Designing a nanobody against an AsnC/Lrp ligand-binding domain

The surface covered by this nanobody was a largely hydrophobic face of beta strands, bordered by a loop and by both ends of the chain. It belonged to a bacterial protein containing the ligand-binding domain of the AsnC/Lrp transcription regulators. Every structure and outcome here was computed rather than measured.

The target sequence: MPLNAYVLIHVSGPQTMSALRKIQKFKGVMSAHVVVGPYDVIAFVEGDNHKEIGDLVFTKIRRVQGVTATTTCFAMEV

The starting nanobody: QVQLQESGGGLVQPGGSLRLSCAASGDVSSIFAMGWYRQSPGKQRELVATIIRGIGPFHVYSVKGRFTISRENAKNAWYLQMNSLKPEDTGVYYCHALSSRSRQSWGQGTQVTVSS

Predicted starting complex, target first:
């Protein structure tokens, strides 16, 4: 069963649109949009497990020119 | 499972307002993100706004200053207040919940038409 998360992404201002276009194309990024507020981009991602999502974030998303920070939001067990 | 039901869509003139409602039932305590998506004619379903538990609301930039997502804790419901509506906002609006174990739930959709 696939795992989903929202990834909140900070991008330096002039690079927001170029970063968005790159982020939208990675395998595992189901969608990404520019948002209002303290983060610049929100991505909805999918992977087989936490490691796969972590690899997507750390080896792909964070390496995009202009990305300065990310926060990955998983559902908590209740 | 979580079940979602939208209401509040309709026909409105440009510049008008609508308020969409989403009622959730079932395993509602498992919902970690609650949101609204829309599908315009000929396009893919796209995010409009979402509330992520513990972090707060996010709106896509194209609706900045016009749409507001909100939540009513006591009623297991969330809303989309849509002001200053434009013809480009026309589409089917779906409520969406992301729950524990990455389960997604979708409503049936409510039509919003913005036309003179």
């Amino acid at each position: 069963m696939p795992l989903n998360a929202y990834v909140l992404i900070h991008v330096s201002g002039p690079q927001t649109m170029s970063a968005l276009r790159k982020i939208q194309k990675f395998k595992g990024v189901m969608s990404a949009h520019v948002v209002v507020g303290p983060y610049d981009v929100i991505a909805f991602v999918e992977g087989d497990n936490h490691k796969e999502i972590g690899d997507l974030v750390f080896t792909k998303i964070r390496r995009v020119q202009g990305v300065t920070a990310t926060t990955t939001c998983f559902a908590m067990e209740v | 499972q979580v079940q979602l039901q939208e209401s509040g869509g309709g026909l409105v003139q440009p510049g008008g307002s609508l308020r969409l409602s989403c009622a959730a039932s079932g395993d509602v305590s498992s919902i970690f993100a609650m949101g609204w998506y829309r599908q315009s004619p000929g396009k893919q379903r796209e995010l409009v706004a979402t509330i992520i538990r513990g972090i707060g609301p996010f709106h896509v930039y194209s609706v900045k200053g016009r749409f507001t997502i909100s939540r009513e804790n006591a009623k297991n419901a969330w809303y989309l207040q849509m002001n200053s509506l434009k013809p480009e906002d026309t589409g089917v609006y779906y409520c969406h919940a992301l729950s524990s174990r990455s389960r997604q739930s979708w409503g049936q959709g409510t039509q919003v038409t913005v036309s003179s």

Residues were numbered sequentially along each chain, without an antibody scheme, and are the binder's unless marked as the target's. At the start, Ala33 in CDR1, Ile52 in CDR2 and Leu98 in CDR3 gathered around target Tyr6, to which framework Tyr37 made a hydrogen bond. His59 and Tyr61 paired their backbones with target Val36 and Val34. Each variant was built on, and compared with, the best design so far, called the working design.

1. Checked in silico, A33Y with F58W looked like a severe downgrade. Ala33 had rested on target Tyr6, and Phe58, in CDR2, on target Leu8 and Tyr39. The variant could not be placed reliably on the target. Both substitutions added bulk, so crowding was a plausible cause, though neither could be singled out.

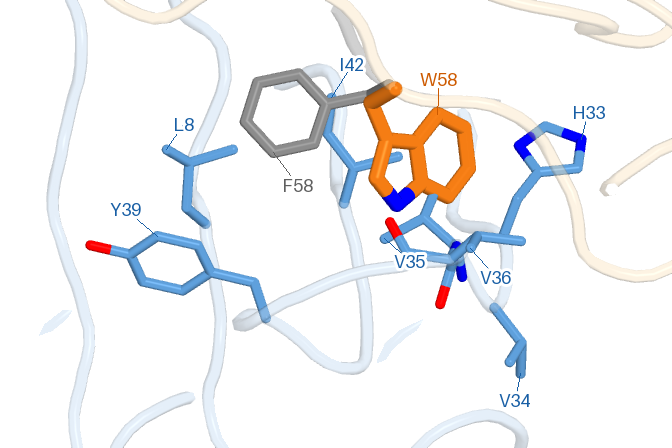
F58W overlaid on the earlier design's pose, with the old side chain gray, the new one orange, and target residues including Leu8 and Tyr39 blue. In every panel, a dashed line is a polar contact in that particular model; the discussion ignores those that don't recur across predictions.

2. T50V and R53E, both in CDR2, rendered the binder more potent in the prediction, and the variant became the working design. Thr50 had only grazed target Tyr6 and Ile42, whereas Val50 packed against that tyrosine. Trading a hydroxyl for a methyl probably suited the aromatic neighbor. Position 53 made no lasting contact before or after, though its charge reversal could also have contributed.

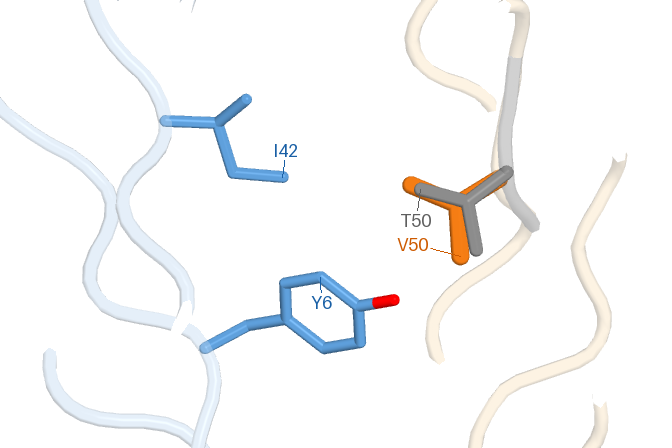
T50V beside target Tyr6 and Ile42.

3. Introducing A33P brought an improvement in predicted binding, and it was carried forward. Pro33 still sat on target Tyr6, but the contacts around it changed. Phe32 left target Phe74 and Ala75 and formed a backbone hydrogen bond with target Met76. Ser30 also bonded to that methionine's backbone, and Glu53 packed against the same residue. Proline restricts the backbone, and it may have shaped CDR1 to meet the target's C-terminal tail.

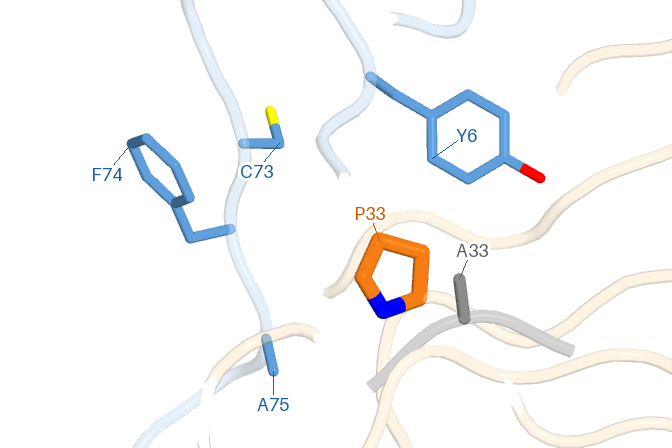
A33P with target Tyr6, Cys73, Phe74 and Ala75.

4. The variant with I52T and L98G was expected to bind far less tightly than the working design. Ile52 had covered target Leu8 and Cys73, while Leu98 had nestled among target Asn4, Tyr6, Phe44 and Ala75. No dependable binding arrangement emerged, presumably because hydrophobic packing had been stripped from two loops at once.

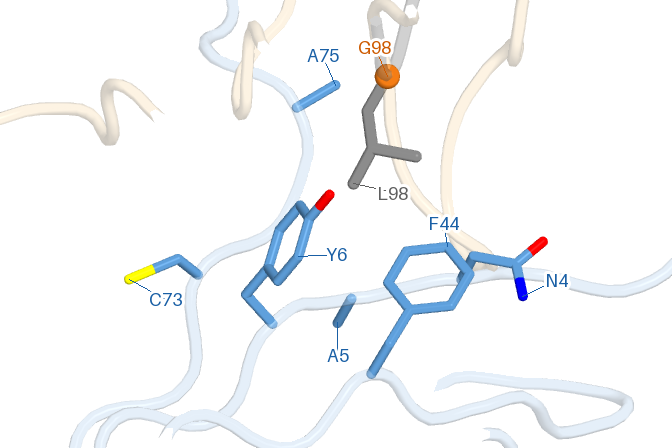
L98G overlaid on the earlier design's pose, near target Asn4, Tyr6, Phe44 and Ala75.

5. With F32Y, the binder was predicted to hold on much as before, so Phe32 stayed. Tyr32 kept the backbone hydrogen bond to target Met76, although Ser30 lost its own. A contact made through the main chain would be expected to care little about an extra hydroxyl on the ring.

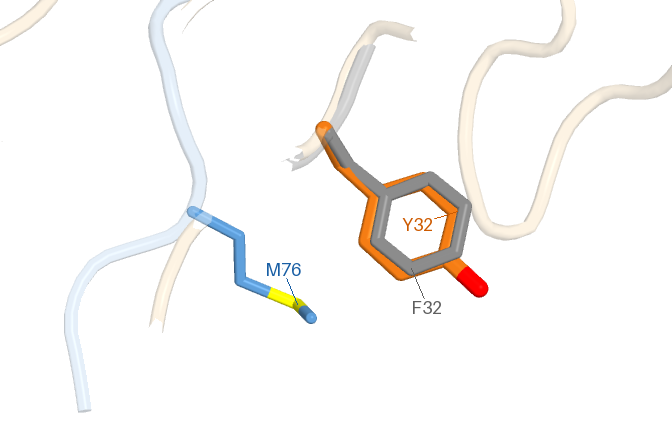
F32Y next to target Met76.

6. The computed outcome of F32L with L98N was a greatly destabilized complex. Asn98 hydrogen-bonded to the backbone of target Asn4 but gave up leucine's packing on target Tyr6, Phe44 and Ala75. Leu32 and Glu53 let go of target Met76, and Ser102, in CDR3, lost its hydrogen bonds to target Asn4 and Ala75. A polar amide seemed a poor exchange for leucine here, though F32L may have shared the blame.

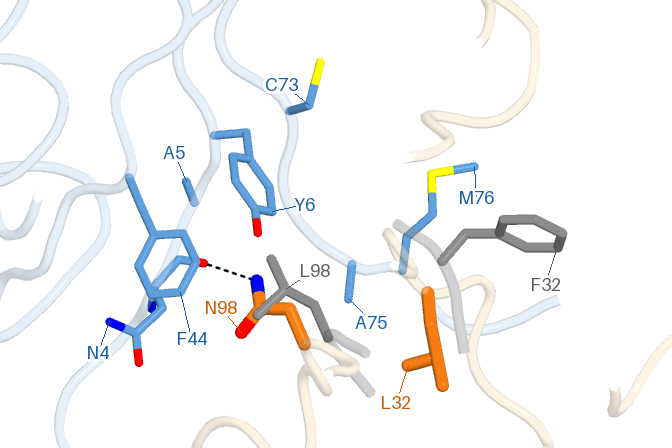
L98N and F32L among target Asn4, Tyr6, Phe44, Ala75 and Met76.

7. In silico, S30R with L98V looked like a downgrade. Arg30 exchanged serine's hydrogen bond for a salt bridge to target Glu77, while the shorter Val98 reached only target Phe44. Phe32 and Glu53 lost target Met76, and Tyr61 traded its backbone bond with target Val34 for packing. The new charge pair apparently could not cover those losses.

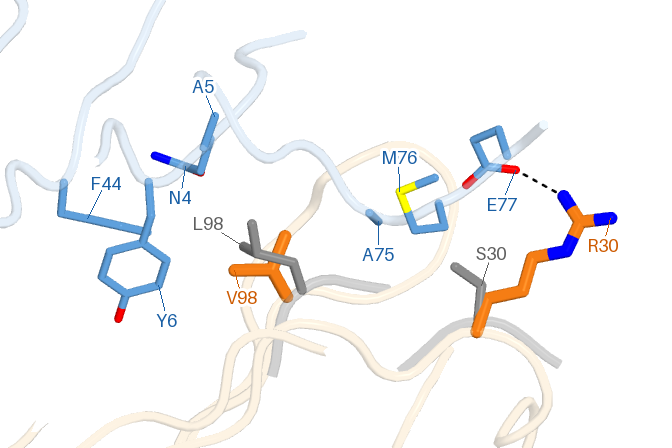
L98V and S30R with target Phe44, Ala75, Met76 and Glu77.

8. F58Y with R101D rendered the modelled binder less potent. Tyr58 touched the same target residues as Phe58, namely Leu8, Val35, Gly37, Pro38, Tyr39 and Ile42, and position 101, in CDR3, merely brushed target Leu3 either way. The contacts did not explain the decline. A hydroxyl in a nonpolar site and the reversed charge were both candidates.

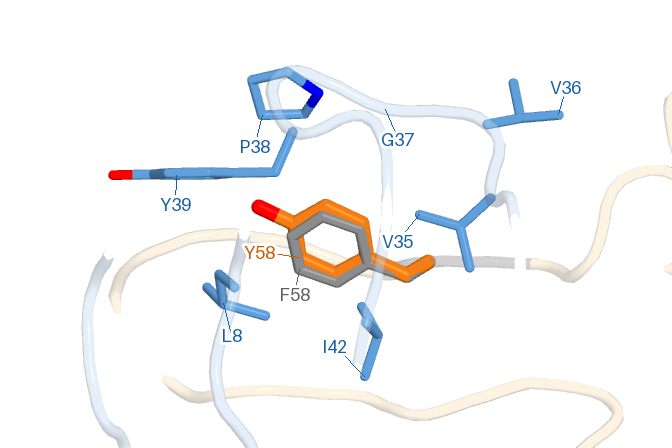
F58Y among target Leu8, Val35, Pro38, Tyr39 and Ile42.

9. Introducing P33K and E53Q gave a steep decline in predicted binding. Pro33 had lain against target Tyr6 and Glu53 against target Met76, but this variant had no trustworthy placement. Glutamine is close to glutamate in shape, so the likelier culprit was the long, charged lysine, which echoed the earlier variant with a bulky residue at 33.

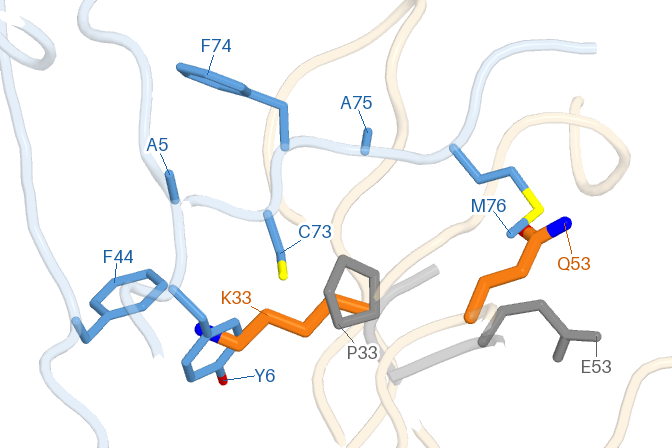
P33K and E53Q overlaid on the earlier design's pose, near target Tyr6, Phe44 and Met76.

10. The variant carrying L98R and S99L was expected to bind much less tightly than the working design. Arg98 retained only target Phe44, and Leu99 found no stable partner where serine had skimmed target Ala75. Hydrogen bonds from Ser30 and Phe32 to target Met76 disappeared, as did that from Tyr37 to target Tyr6. A large charged group probably fitted badly in leucine's mostly nonpolar niche.

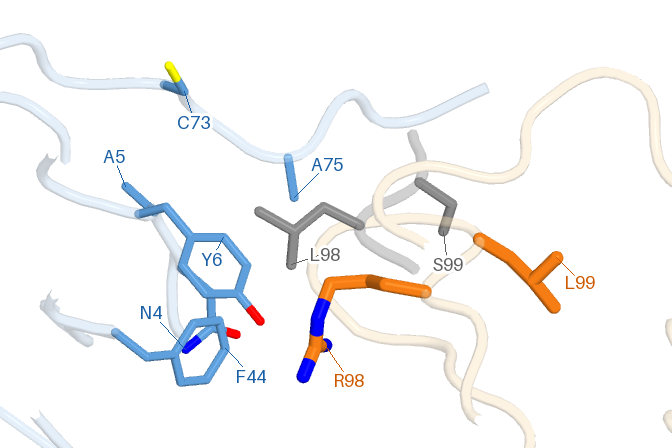
L98R and S99L with target Asn4, Tyr6, Phe44 and Ala75.

11. With S29M and F58Y, the binder was predicted to bind far less avidly. Position 29, in CDR1, still hardly reached target Val78, and Tyr58 again kept phenylalanine's neighbors, so the contacts offered no explanation. A second decline with Tyr58 cast more suspicion on its hydroxyl, without accounting for the larger drop.

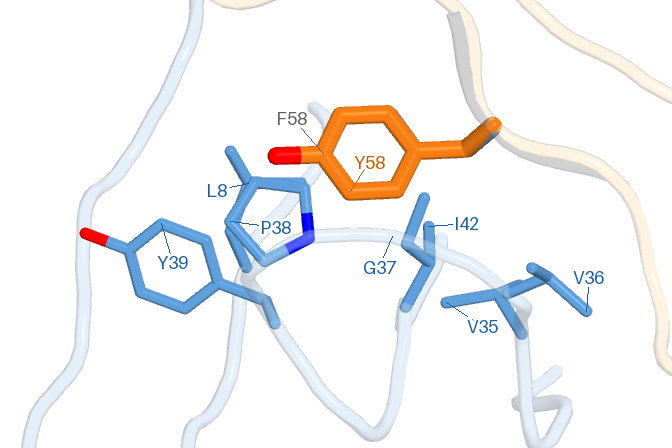
F58Y beside target Leu8, Ile42 and the stretch from Val35 to Tyr39.

12. The modelled outcome of S29Y with F32T was a complex of about the same stability, and the working design stood. Tyr29, like serine, only grazed target Val78. Thr32 preserved the backbone bond to target Met76 and also packed against it, suggesting that position 32 needed no aromatic ring.

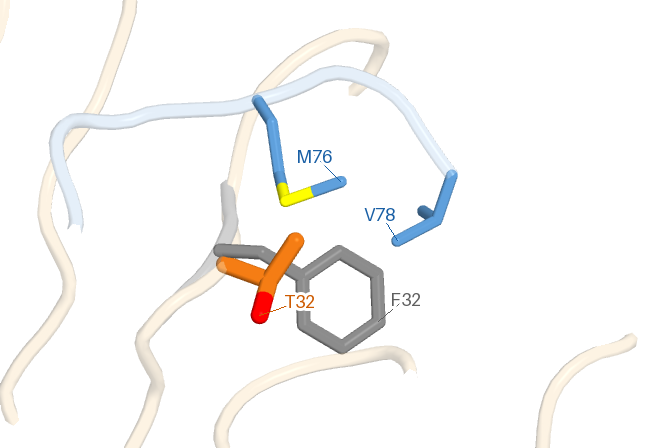
F32T with target Met76 and Val78.

13. Checked computationally, S29L with L98A looked like a major downgrade. Leu29 remained at the fringe near target Val78, and Ala98 held only target Phe44. CDR1 appeared to slip along the tail: Ile31 took over the backbone bond to target Met76, while Ser30, Phe32 and Glu53 lost that residue. Alanine was probably too small to fill the space leucine had left.

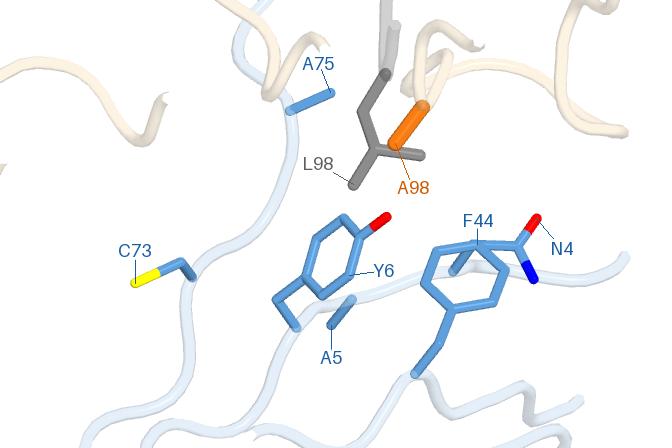
L98A among target Asn4, Tyr6, Phe44 and Ala75.

14. I52L rendered the binder less potent in the calculation. Leu52 kept target Leu8 and Cys73 and even added target Tyr6, while Tyr61 lost its packing on target Val36. Because the two side chains are isomers and nothing else was substituted, the result pointed to shape, with isoleucine's branch near the backbone perhaps fitting better.

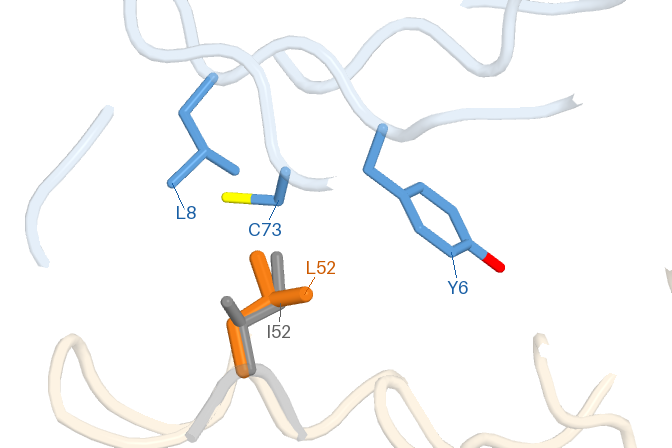
I52L with target Tyr6, Leu8 and Cys73.

15. Introducing F58L and R103H produced no real shift in predicted binding, and neither was kept. Of phenylalanine's partners Leu58 retained only target Leu8, but framework Leu47 and Tyr61 gained packing on target Ile42 and Val34, respectively. His103, in CDR3, lay on target Met1 as arginine had. The ring at 58 seemed dispensable when a nonpolar side chain replaced it.

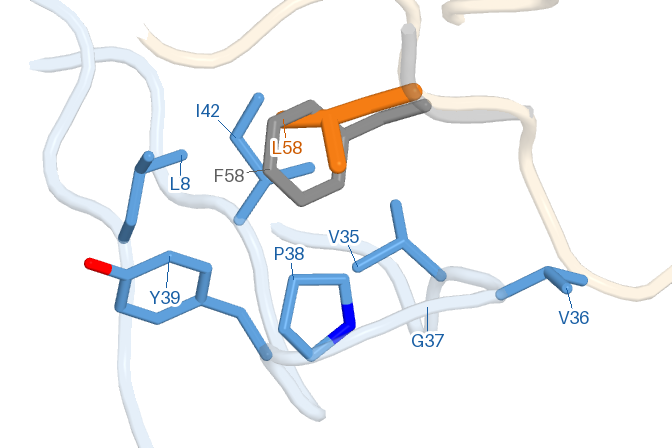
F58L near target Leu8, Val35, Tyr39 and Ile42.

16. The variant with S30V and S102N was expected to bind about as well as the working design, which remained in place. Val30 replaced serine's hydrogen bond with packing on target Met76 and Glu77. Asn102 lost the backbone pairing with target Asn4 but kept the contacts with target Leu3, Phe74 and Ala75. The gains and losses may have been minor, or may have cancelled.

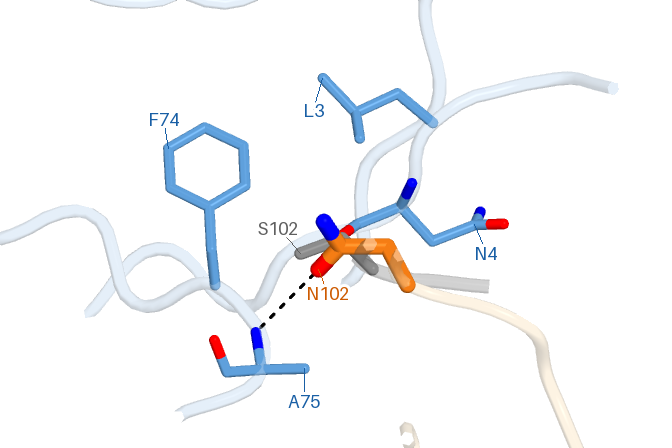
S102N with target Leu3, Asn4, Phe74 and Ala75.

17. With S29I and V50Y, the binder was computed to bind much less avidly. Ile29 now leaned on target Val78, and both Tyr50 and CDR3's His96 gained hydrogen bonds to target Tyr6. Yet Ser30, Phe32 and Glu53 all lost target Met76. A large ring in valine's place may have pushed the binder out of its earlier fit.

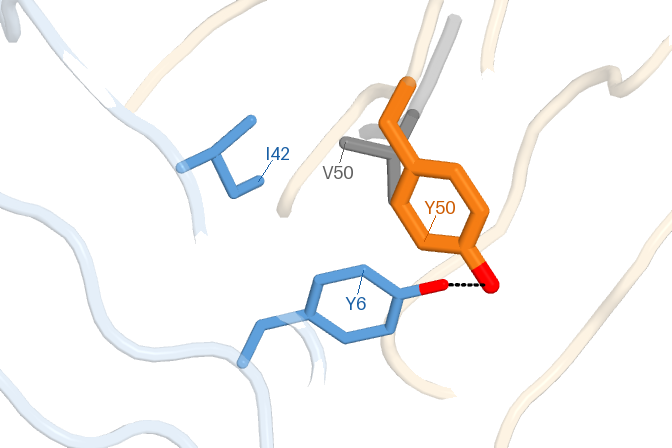
V50Y beside target Tyr6 and Ile42.

18. The predicted outcome of S30Y with F58I was a more stable complex, and this variant became the working design. Tyr30 gave up serine's hydrogen bond and spread across target Ala75, Met76 and Glu77. Ile58 touched only target Leu8 and Val35, while Leu47 and Tyr61 gained the same packing seen with Leu58. Broader cover of the tail, a better aliphatic fit at 58, or both could have produced the gain.

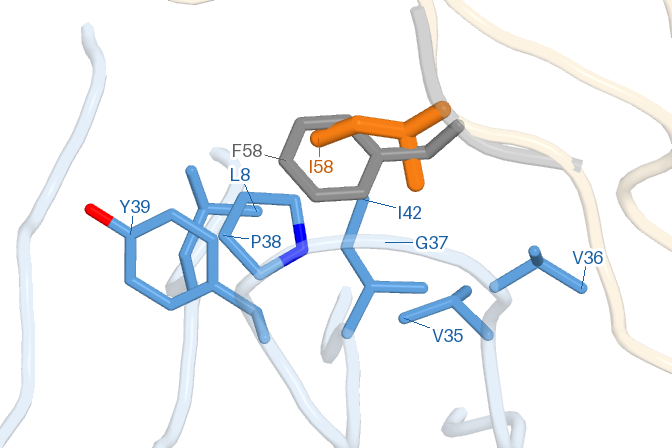
F58I among target Leu8, Val35, Tyr39 and Ile42.

19. In silico, L98V with R101G looked like a step down. Val98 kept target Phe44 but lost target Asn4 and Ala75, and Gly101 stayed peripheral, as arginine had been. Despite some new packing by Ile52 and Ser102, Tyr30 came off target Ala75 and Phe32 lost its bond to target Met76. Valine again seemed too short, although glycine might also have loosened CDR3.

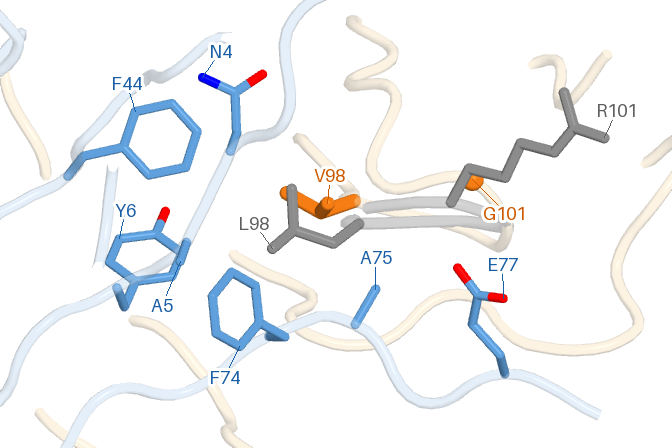
L98V and R101G with target Asn4, Phe44, Ala75 and Glu77.

The best design overall was variant 18, which carried S30Y, A33P, T50V, R53E and F58I. It was predicted to bind far better than the starting nanobody, and its interface was modelled with confidence.

Its sequence: QVQLQESGGGLVQPGGSLRLSCAASGDVSYIFPMGWYRQSPGKQRELVAVIIEGIGPIHVYSVKGRFTISRENAKNAWYLQMNSLKPEDTGVYYCHALSSRSRQSWGQGTQVTVSS

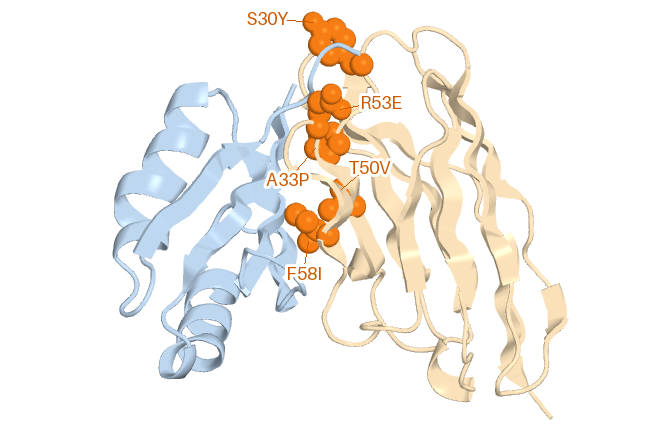
The final complex, with the target pale blue, the binder pale orange and the side chains that differ from the start as orange spheres.

Taken together, the predictions favored closely fitted nonpolar side chains on the target's strands: compact Pro33 and Val50 against target Tyr6, Ile52 over target Leu8 and Cys73, and Leu98 among target Asn4, Phe44 and Ala75. Position 58 accepted phenylalanine, leucine or isoleucine, the last appearing in the best design together with Tyr30 on the target's tail. Around this center, the favored design paired the backbones of His59 and Tyr61 with target Val36 and Val34, and that of position 32 with target Met76, where phenylalanine, tyrosine and threonine served about equally.

The predictions disfavored leucine at 52, along with variants carrying large residues at 33 or 50, tyrosine at 58, or any tested replacement for Leu98, though all but I52L came with a second substitution. New hydrogen bonds or a salt bridge did not rescue variants that disturbed the center and lost their hold on target Met76. What the predictions favored most was a snug hydrophobic center that left CDR1 lying along the target's tail.